# Designing a minibinder against an ASCH domain

The target was an ASCH domain-containing protein, and the sequence used may represent one domain of it.

Target sequence: MAIITFSLTRDELLSGQKTVTRRDWKPSHMANWQRWYDEGRHIHDAYDRIPIAGGSKIAEIRLTERPYWEALENMPKDDLQAEGGMADSLEQFYDLVGLPPSHEVAVVRFELVEAEVAVC

The binder was a helical, 88-residue miniprotein.

Starting sequence: MKEKIKKLLYELPPELYKIFKKAFINKFGSDSEETREKFESLYFDPQAFDGLSKEENEKILKNMKKGKLSKKSKKYLKKIEKEVEINN

The predicted pose of the binder on its target:
Amino acid sequence: MAIITFSLTRDELLSGQKTVTRRDWKPSHMANWQRWYDEGRHIHDAYDRIPIAGGSKIAEIRLTERPYWEALENMPKDDLQAEGGMADSLEQFYDLVGLPPSHEVAVVRFELVEAEVAVC
Amino acid sequence: MKEKIKKLLYELPPELYKIFKKAFINKFGSDSEETREKFESLYFDPQAFDGLSKEENEKILKNMKKGKLSKKSKKYLKKIEKEVEINN
């Protein structure tokens, strides 16, 4: 069971609005997540921050499909809301992530399985 | 911008990487295949370092200051500490 953080879209994850996240991963890291998926390991822990910084588990998520590569410019407009609604346009989204539209990122699609109450 | 701090933490030199990994794994109890996977899933995701406060960055640094460090590693940590102060 791997860990993935949602520090900027915590509330949107917990509400169930956020069902996709784009990550600027190296190919070796993508291969790990794809292998875990291929092995049937679809449920992972969501944290609000990295644990060594005092972060806590806030939810469990289930990957709904195998992680895949996609150029940012090919992002569907509907994903603007599914990412958490932090951007109103694709151009704003590119600015927020700080990557050019031609840049390929990992696309991770998921659903909320269980929300955890934040632990003090 | 906190982007500079994030980049420095994500690209730790080998000595500091080993110390950070050990501190992270100890947070989950023991060194196992599962706890190593938890570390790798987070460390190799640059977004794991997003949104950290000054205090949270200081917690990470505290875990790397233990024991004897090479001159190179001390200089690297001082660079991170400087960025934490500038951006807060």

The target's site included an N-terminal segment around Ile3, a stretch from Arg23 to Trp36, and a hydrophobic patch of Ile50, Pro51, Ile52 and Ala53 beside Arg49.

Every structure and outcome here was computed, and none was measured in a laboratory. Each variant carried replacements in the binder and was compared with the baseline, the best design up to that point.

## Variant 1

Methionine went in place of Phe28, glutamine in place of Lys38, isoleucine in place of Leu42 and glutamate in place of Asn63. On the target, Phe28 and Leu42 had touched Ile3 and Pro51, and Asn63 had touched Ile52. Lys38 had bonded to the target's Met1 backbone and Asp45.

Predicted binding was improved, and this became the baseline. Gln38 kept the backbone hydrogen bond without the salt bridge, while Ile42 additionally reached target Ile50. That extra hydrophobic packing may have helped, although no replacement was tested alone.

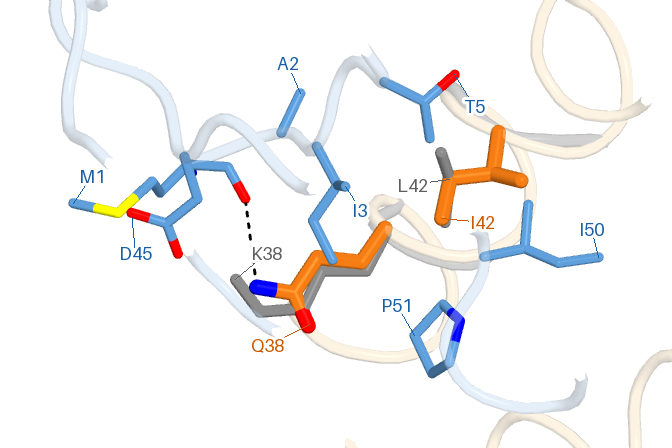
Isoleucine in place of Leu42 and glutamine in place of Lys38 near target Met1, Ile3 and Ile50, with old side chains gray, new ones orange and target residues blue. Throughout, dashed lines are the polar contacts of just the one model drawn; the text goes by what most predictions agree on, which may be fewer bonds.

## Variant 2

This variant had phenylalanine in place of Glu34, isoleucine in place of Ser41, valine in place of Lys59 and methionine in place of Ile60. Glu34 had grazed target Met1, Ser41 had hydrogen-bonded to target Ile3's backbone, and Lys59 and Ile60 had rested on target Ala53.

Computed binding fell sharply, and no reliable complex emerged. Losing serine's hydroxyl was one possible cause.

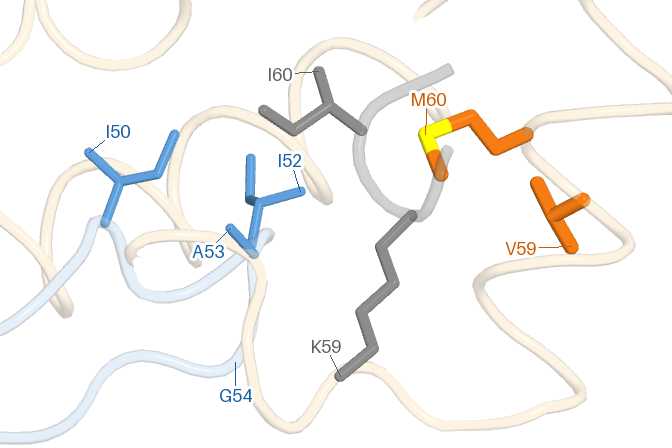
Methionine in place of Ile60 and valine in place of Lys59, near target Ile50, Ile52 and Ala53.

## Variant 3

Isoleucine stood in place of Phe20, tryptophan in place of Phe24, valine in place of Ala48 and arginine in place of Glu56. Both phenylalanines had covered target Ile52, Ala48 had brushed target Thr5 and Ile50, and Glu56 had paired with target Arg49.

The variant ranked far lower, with its placement uncertain. Reshaped packing or repulsion between arginines could have contributed.

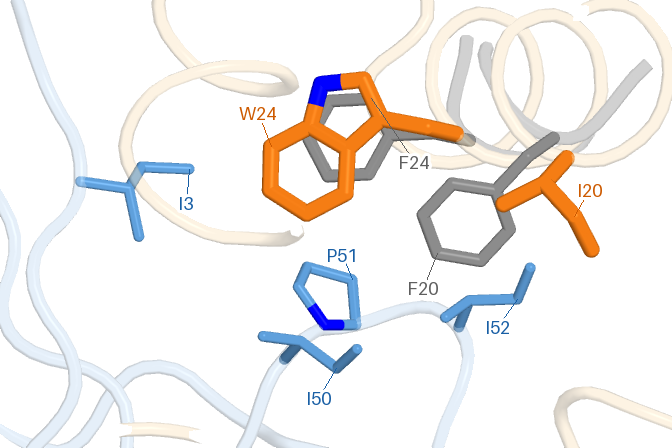
Tryptophan in place of Phe24 and isoleucine in place of Phe20, near target Pro51 and Ile52.

## Variant 4

The replacements were phenylalanine in place of Met28, methionine in place of Gln38, aspartate in place of Glu56 and asparagine in place of Lys59. Their predecessors had contacted target Pro51, Met1, Arg49 and Ala53, respectively.

Predicted binding was reduced. Asp56 preserved the salt bridge, but Met38 lost the hydrogen bond to target Met1, and packing around the hydrophobic patch thinned. Either loss might have mattered.

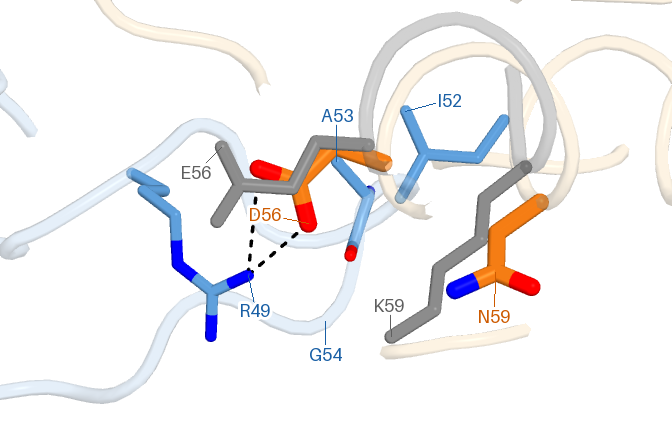
Aspartate in place of Glu56 and asparagine in place of Lys59, near target Arg49 and Ala53.

## Variant 5

Serine went in place of Gln47, a loop residue that had hydrogen-bonded to target Arg23 and the backbone of target Arg22.

Predicted binding was essentially unchanged, and the baseline stayed. Ser47 still touched Arg23 but made neither bond, suggesting that those bonds contributed little.

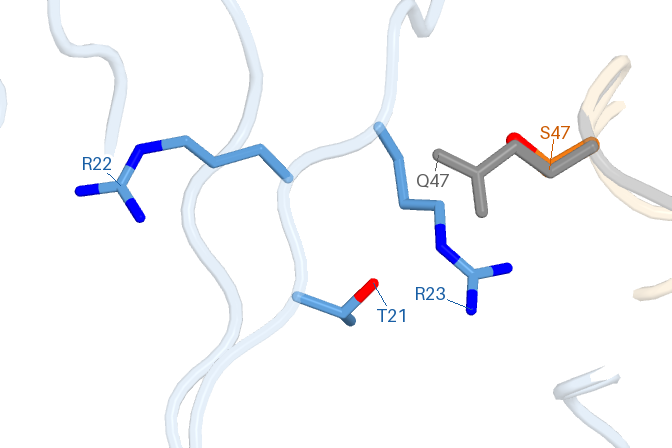
Serine in place of Gln47, near target Arg22 and Arg23.

## Variant 6

Tyrosine went in place of Glu56, which had formed a salt bridge with target Arg49 from helix 4.

The replacement was predicted to be damaging. Tyr56 packed against target Ile50 and Ala53, but the salt bridge vanished and binder Ile60 lost those same two partners. The ring apparently could not compensate for losing the charge pair and disturbing its neighbour.

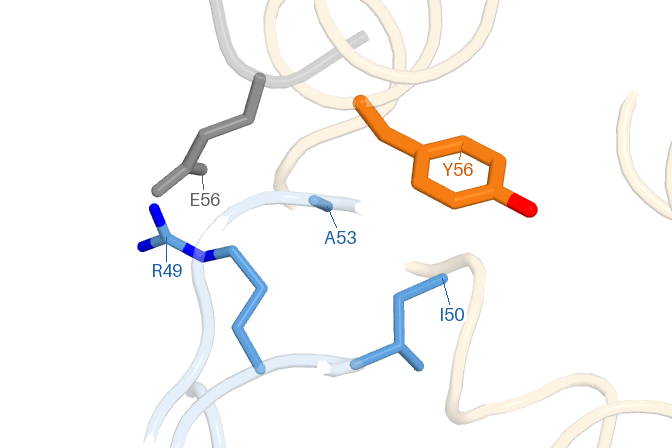
Tyrosine in place of Glu56, near target Arg49, Ile50 and Ala53.

## Variant 7

Here arginine stood in place of both Glu34 and Phe44, lysine in place of Glu40 and valine in place of Ile60. The glutamates had made only glancing contacts. Phe44 had touched target His29, and Ile60 target Ile50 and Ala53.

Computed binding went down. Arg44 still met His29, while Val60 traded target Ile50 for Ile52. These modest shifts did not clearly explain the decline.

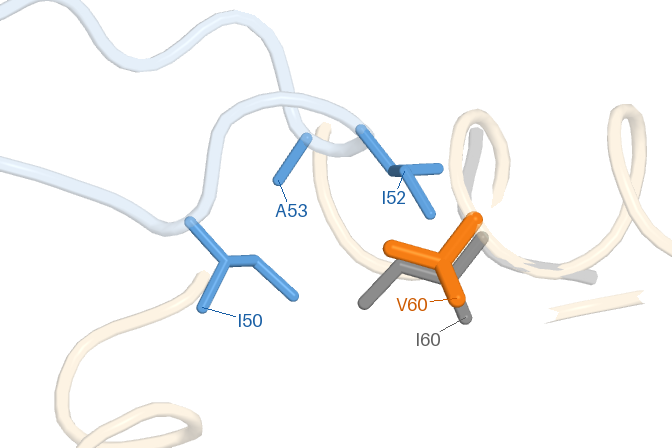
Valine in place of Ile60, near target Ile50, Ile52 and Ala53.

## Variant 8

Tyrosine went in place of Phe24, glutamate in place of Asp45, and glutamine in place of both Glu56 and Lys59. Phe24 and Lys59 had lain on the hydrophobic patch. Binder Asp45 had bonded to target Arg23 and Trp25, and Glu56 to target Arg49.

The variant ranked much lower and lacked a dependable pose. Lengthening one acidic side chain and neutralizing the other may have disrupted both salt bridges.

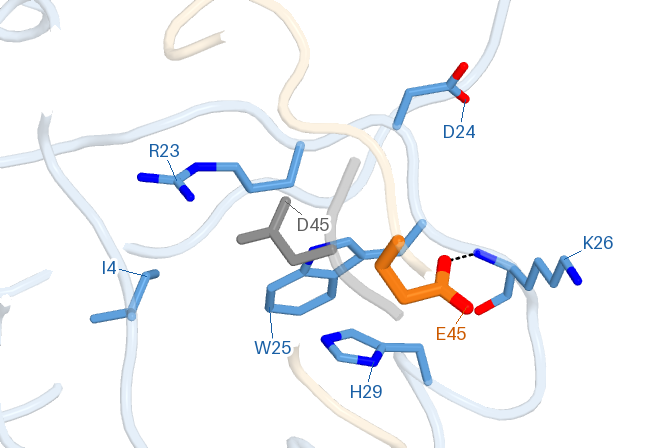
Glutamate in place of binder Asp45, near target Arg23 and Trp25.

## Variant 9

This variant had phenylalanine in place of Tyr10, tryptophan in place of Met28, lysine in place of Glu34 and alanine in place of Ser41. The originals had met target Lys26, Pro51, Met1 (barely) and Ile3, respectively.

The set was expected to reduce affinity greatly. Trp28 gained target Ile3, but Phe10 had no stable contact, Ala41 lost the hydrogen bond to Ile3, and binder Asp45 lost its bond to target Trp25. Added bulk apparently did not offset those losses.

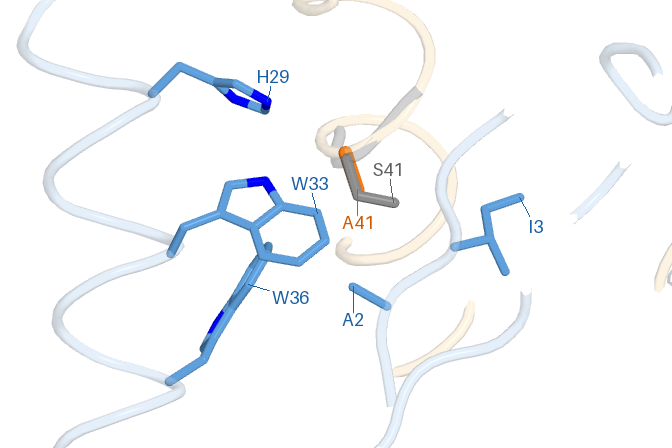
Alanine in place of Ser41, near target Ala2, Ile3 and Trp36.

## Variant 10

Lysine went in place of both Glu33 and Tyr43, leucine in place of Glu40 and serine in place of Gln47. Glu33 and Tyr43 had lacked stable contacts, Glu40 had skimmed target His29 and Asn32, and Gln47 had bonded to target Arg22 and Arg23.

This variant ranked higher and became the baseline. Neither lysine engaged the target, and Leu40 only grazed His29, so the contacts did not explain the gain. Since Ser47 alone had been neutral, the other replacements probably contributed.

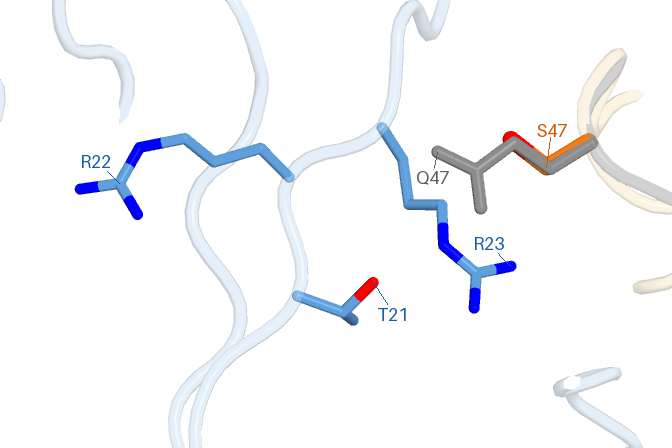
Serine in place of Gln47, beside target Thr21, Arg22 and Arg23.

## Variant 11

Leucine went in place of Ala48, a loop residue lightly touching target Thr5 and Ile50.

Computed binding dropped steeply, and the binder could not be placed with confidence. The position probably had too little room for a large, branched side chain.

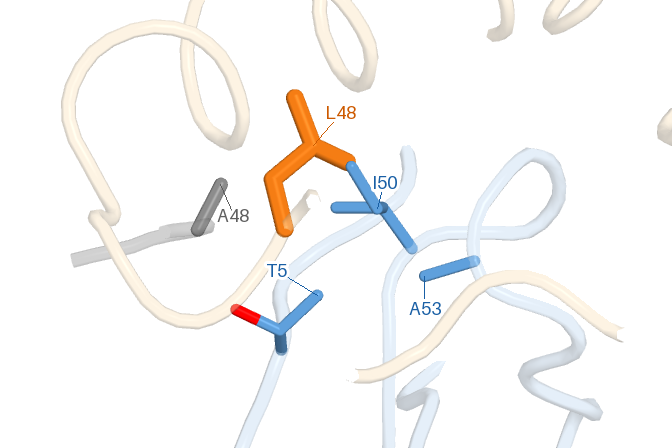
Leucine in place of Ala48, near target Thr5 and Ile50.

## Variant 12

Methionine stood in place of Glu34, tyrosine in place of Leu40, isoleucine in place of Phe44 and glycine in place of Asp45. Glu34 had grazed target Met1, Leu40 and Phe44 had bordered target His29, and Asp45 had bonded to target Arg23 and Trp25.

Predicted binding was greatly reduced, with no trustworthy pose. Glycine removed the carboxylate and probably loosened the loop, either of which could have contributed.

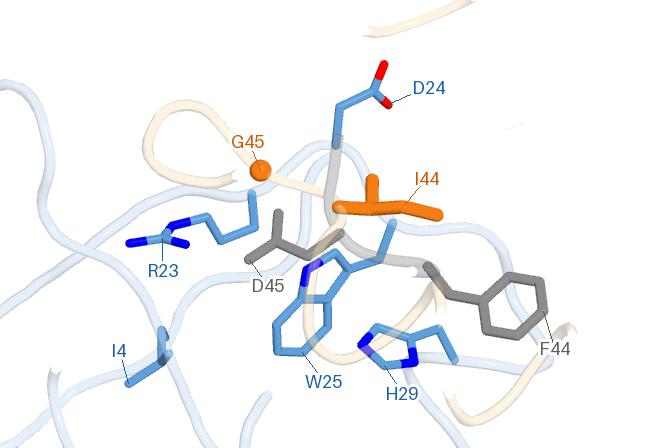
Glycine in place of binder Asp45 and isoleucine in place of Phe44, near target Arg23, Trp25 and His29.

## Variant 13

The replacements were tyrosine in place of Gln38, glutamate in place of Leu40, leucine in place of Ile42 and aspartate in place of Glu56. On the target, Gln38 had bonded to Met1's backbone, Leu40 had skimmed His29, Ile42 had touched Ile3 and Ile50, and Glu56 had paired with Arg49.

The combination was predicted to be severely damaging. Tyr38 bonded to target Asp45 instead of Met1, Leu42 lost Ile50, and binder Lys59 came near the like-charged Arg49. These changes may have outweighed the new hydrogen bonds.

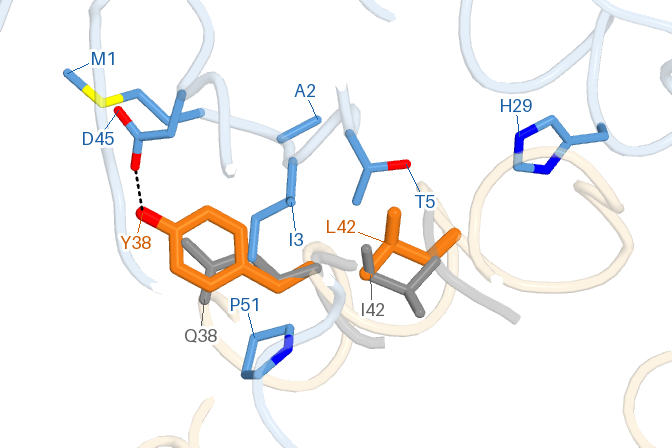
Tyrosine in place of Gln38 and leucine in place of Ile42, near target Met1, Ile3 and Asp45.

## Variant 14

Serine went in place of Ala48, which had lightly touched target Thr5 and Ile50.

The replacement was expected to enhance affinity and entered the baseline. Ser48 made the same faint contacts, leaving the gain unexplained. A small polar side chain may have suited the loop without crowding it.

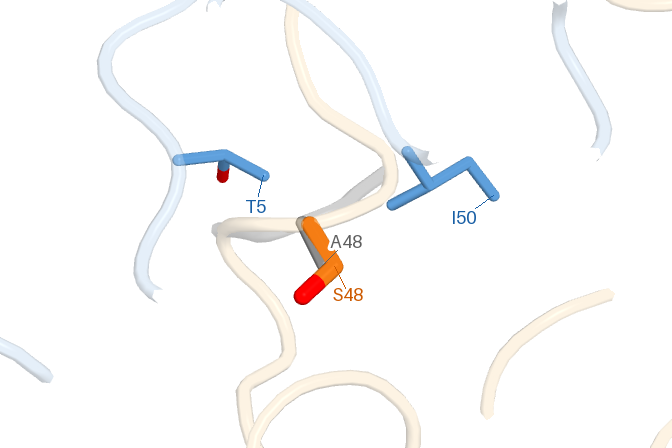
Serine in place of Ala48, near target Thr5 and Ile50.

## Variant 15

Glutamine went in place of Phe20, isoleucine in place of Met28, alanine in place of Glu34 and tyrosine in place of Phe49. The originals had met target Ile52, Pro51, Met1 (faintly) and Ile50, respectively.

The variant ranked far lower, and its docking was uncertain. More polar side chains at positions 20 and 49 may have matched the target's isoleucines poorly.

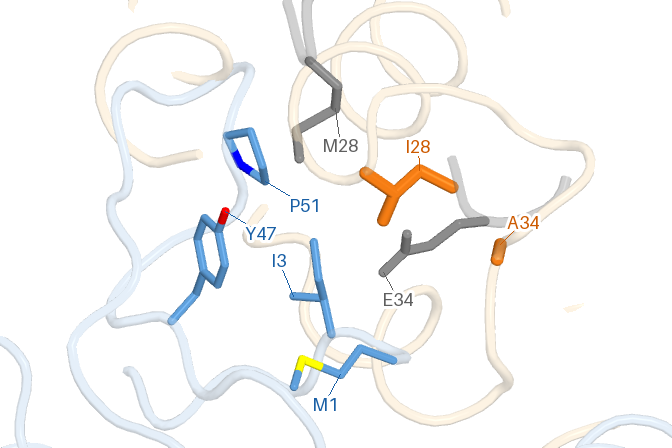
Isoleucine in place of Met28 and alanine in place of Glu34, near target Met1 and Pro51.

## Variant 16

This variant had isoleucine in place of Phe20, valine in place of Met28, lysine in place of Glu37 and glycine in place of Asp45. Phe20 and Met28 had covered target Ile52 and Pro51, while Glu37 and Asp45 had paired with target Arg41 and Arg23.

Computed binding went far down, leaving no convincing complex. The loss of both acidic partners was a plausible cause.

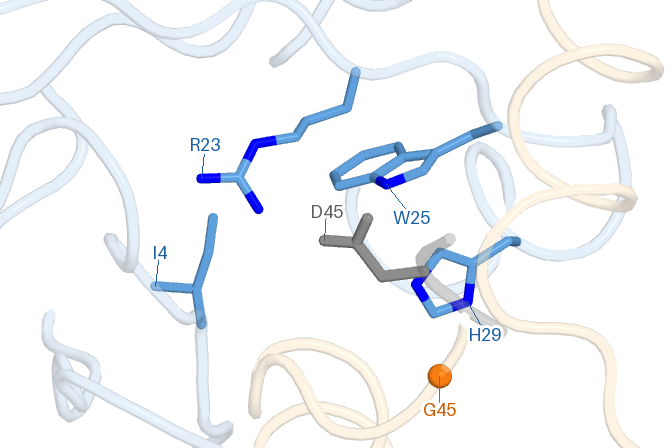
Glycine in place of binder Asp45, near target Arg23 and Trp25.

## Variant 17

Serine stood in place of Met28, tyrosine in place of Glu34, glycine in place of Asp45 and glutamine in place of Glu56. Met28 had touched target Pro51, Glu34 had grazed target Met1, and Asp45 and Glu56 had paired with target Arg23 and Arg49.

Predicted binding was sharply reduced, and the pose was unresolved. Two salt-bridging side chains had again been removed, though their share of the effect was unknown.

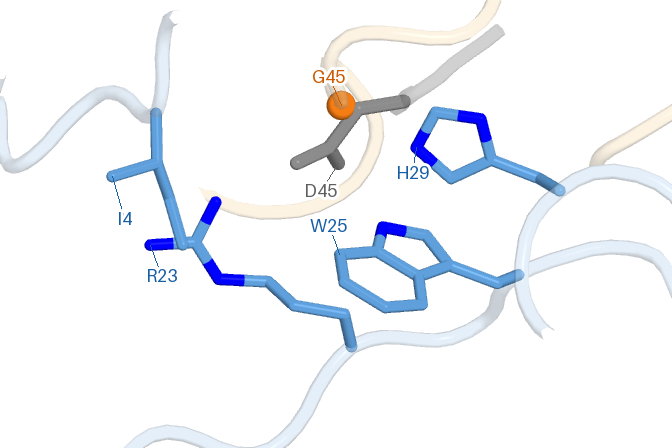
Glycine in place of binder Asp45, beside target Ile4, Arg23, Trp25 and His29.

## What the predictions favored

The best design was variant 14, which combined its Ser48 with the replacements from variants 1 and 10. It ranked far above the start, with a confidently predicted interface.

Final sequence: MKEKIKKLLYELPPELYKIFKKAFINKMGSDSKETREQFLSIKFDPSSFDGLSKEENEKILKEMKKGKLSKKSKKYLKKIEKEVEINN

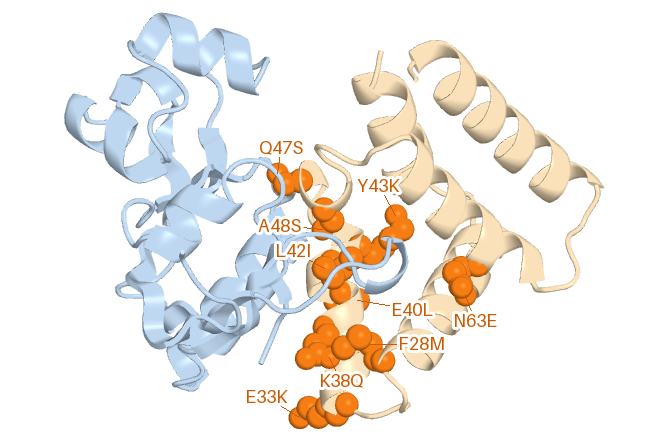
The final complex, with the target pale blue, the binder pale orange and side chains differing from the start as orange spheres.

The predictions favored hydrophobic side chains over the target's Ile50 to Ala53 patch, supplied by binder Phe20, Phe24, Met28, Ile42, Phe49 and Ile60. Polar Gln38 and Ser41 suited the exposed backbone of target Met1 and Ile3. Acidic Glu37, Asp45 and Glu56 complemented target Arg41, Arg23 and Arg49. Most of these preferences were inferred from grouped replacements.

Single replacements gave firmer guidance: position 47 tolerated serine, position 48 favored serine over alanine, and position 56 favored glutamate over tyrosine. The predictions argued against bulk at position 48 and, less directly, against removing the acids that faced the target's arginines or the side chains that bonded to its N-terminal backbone.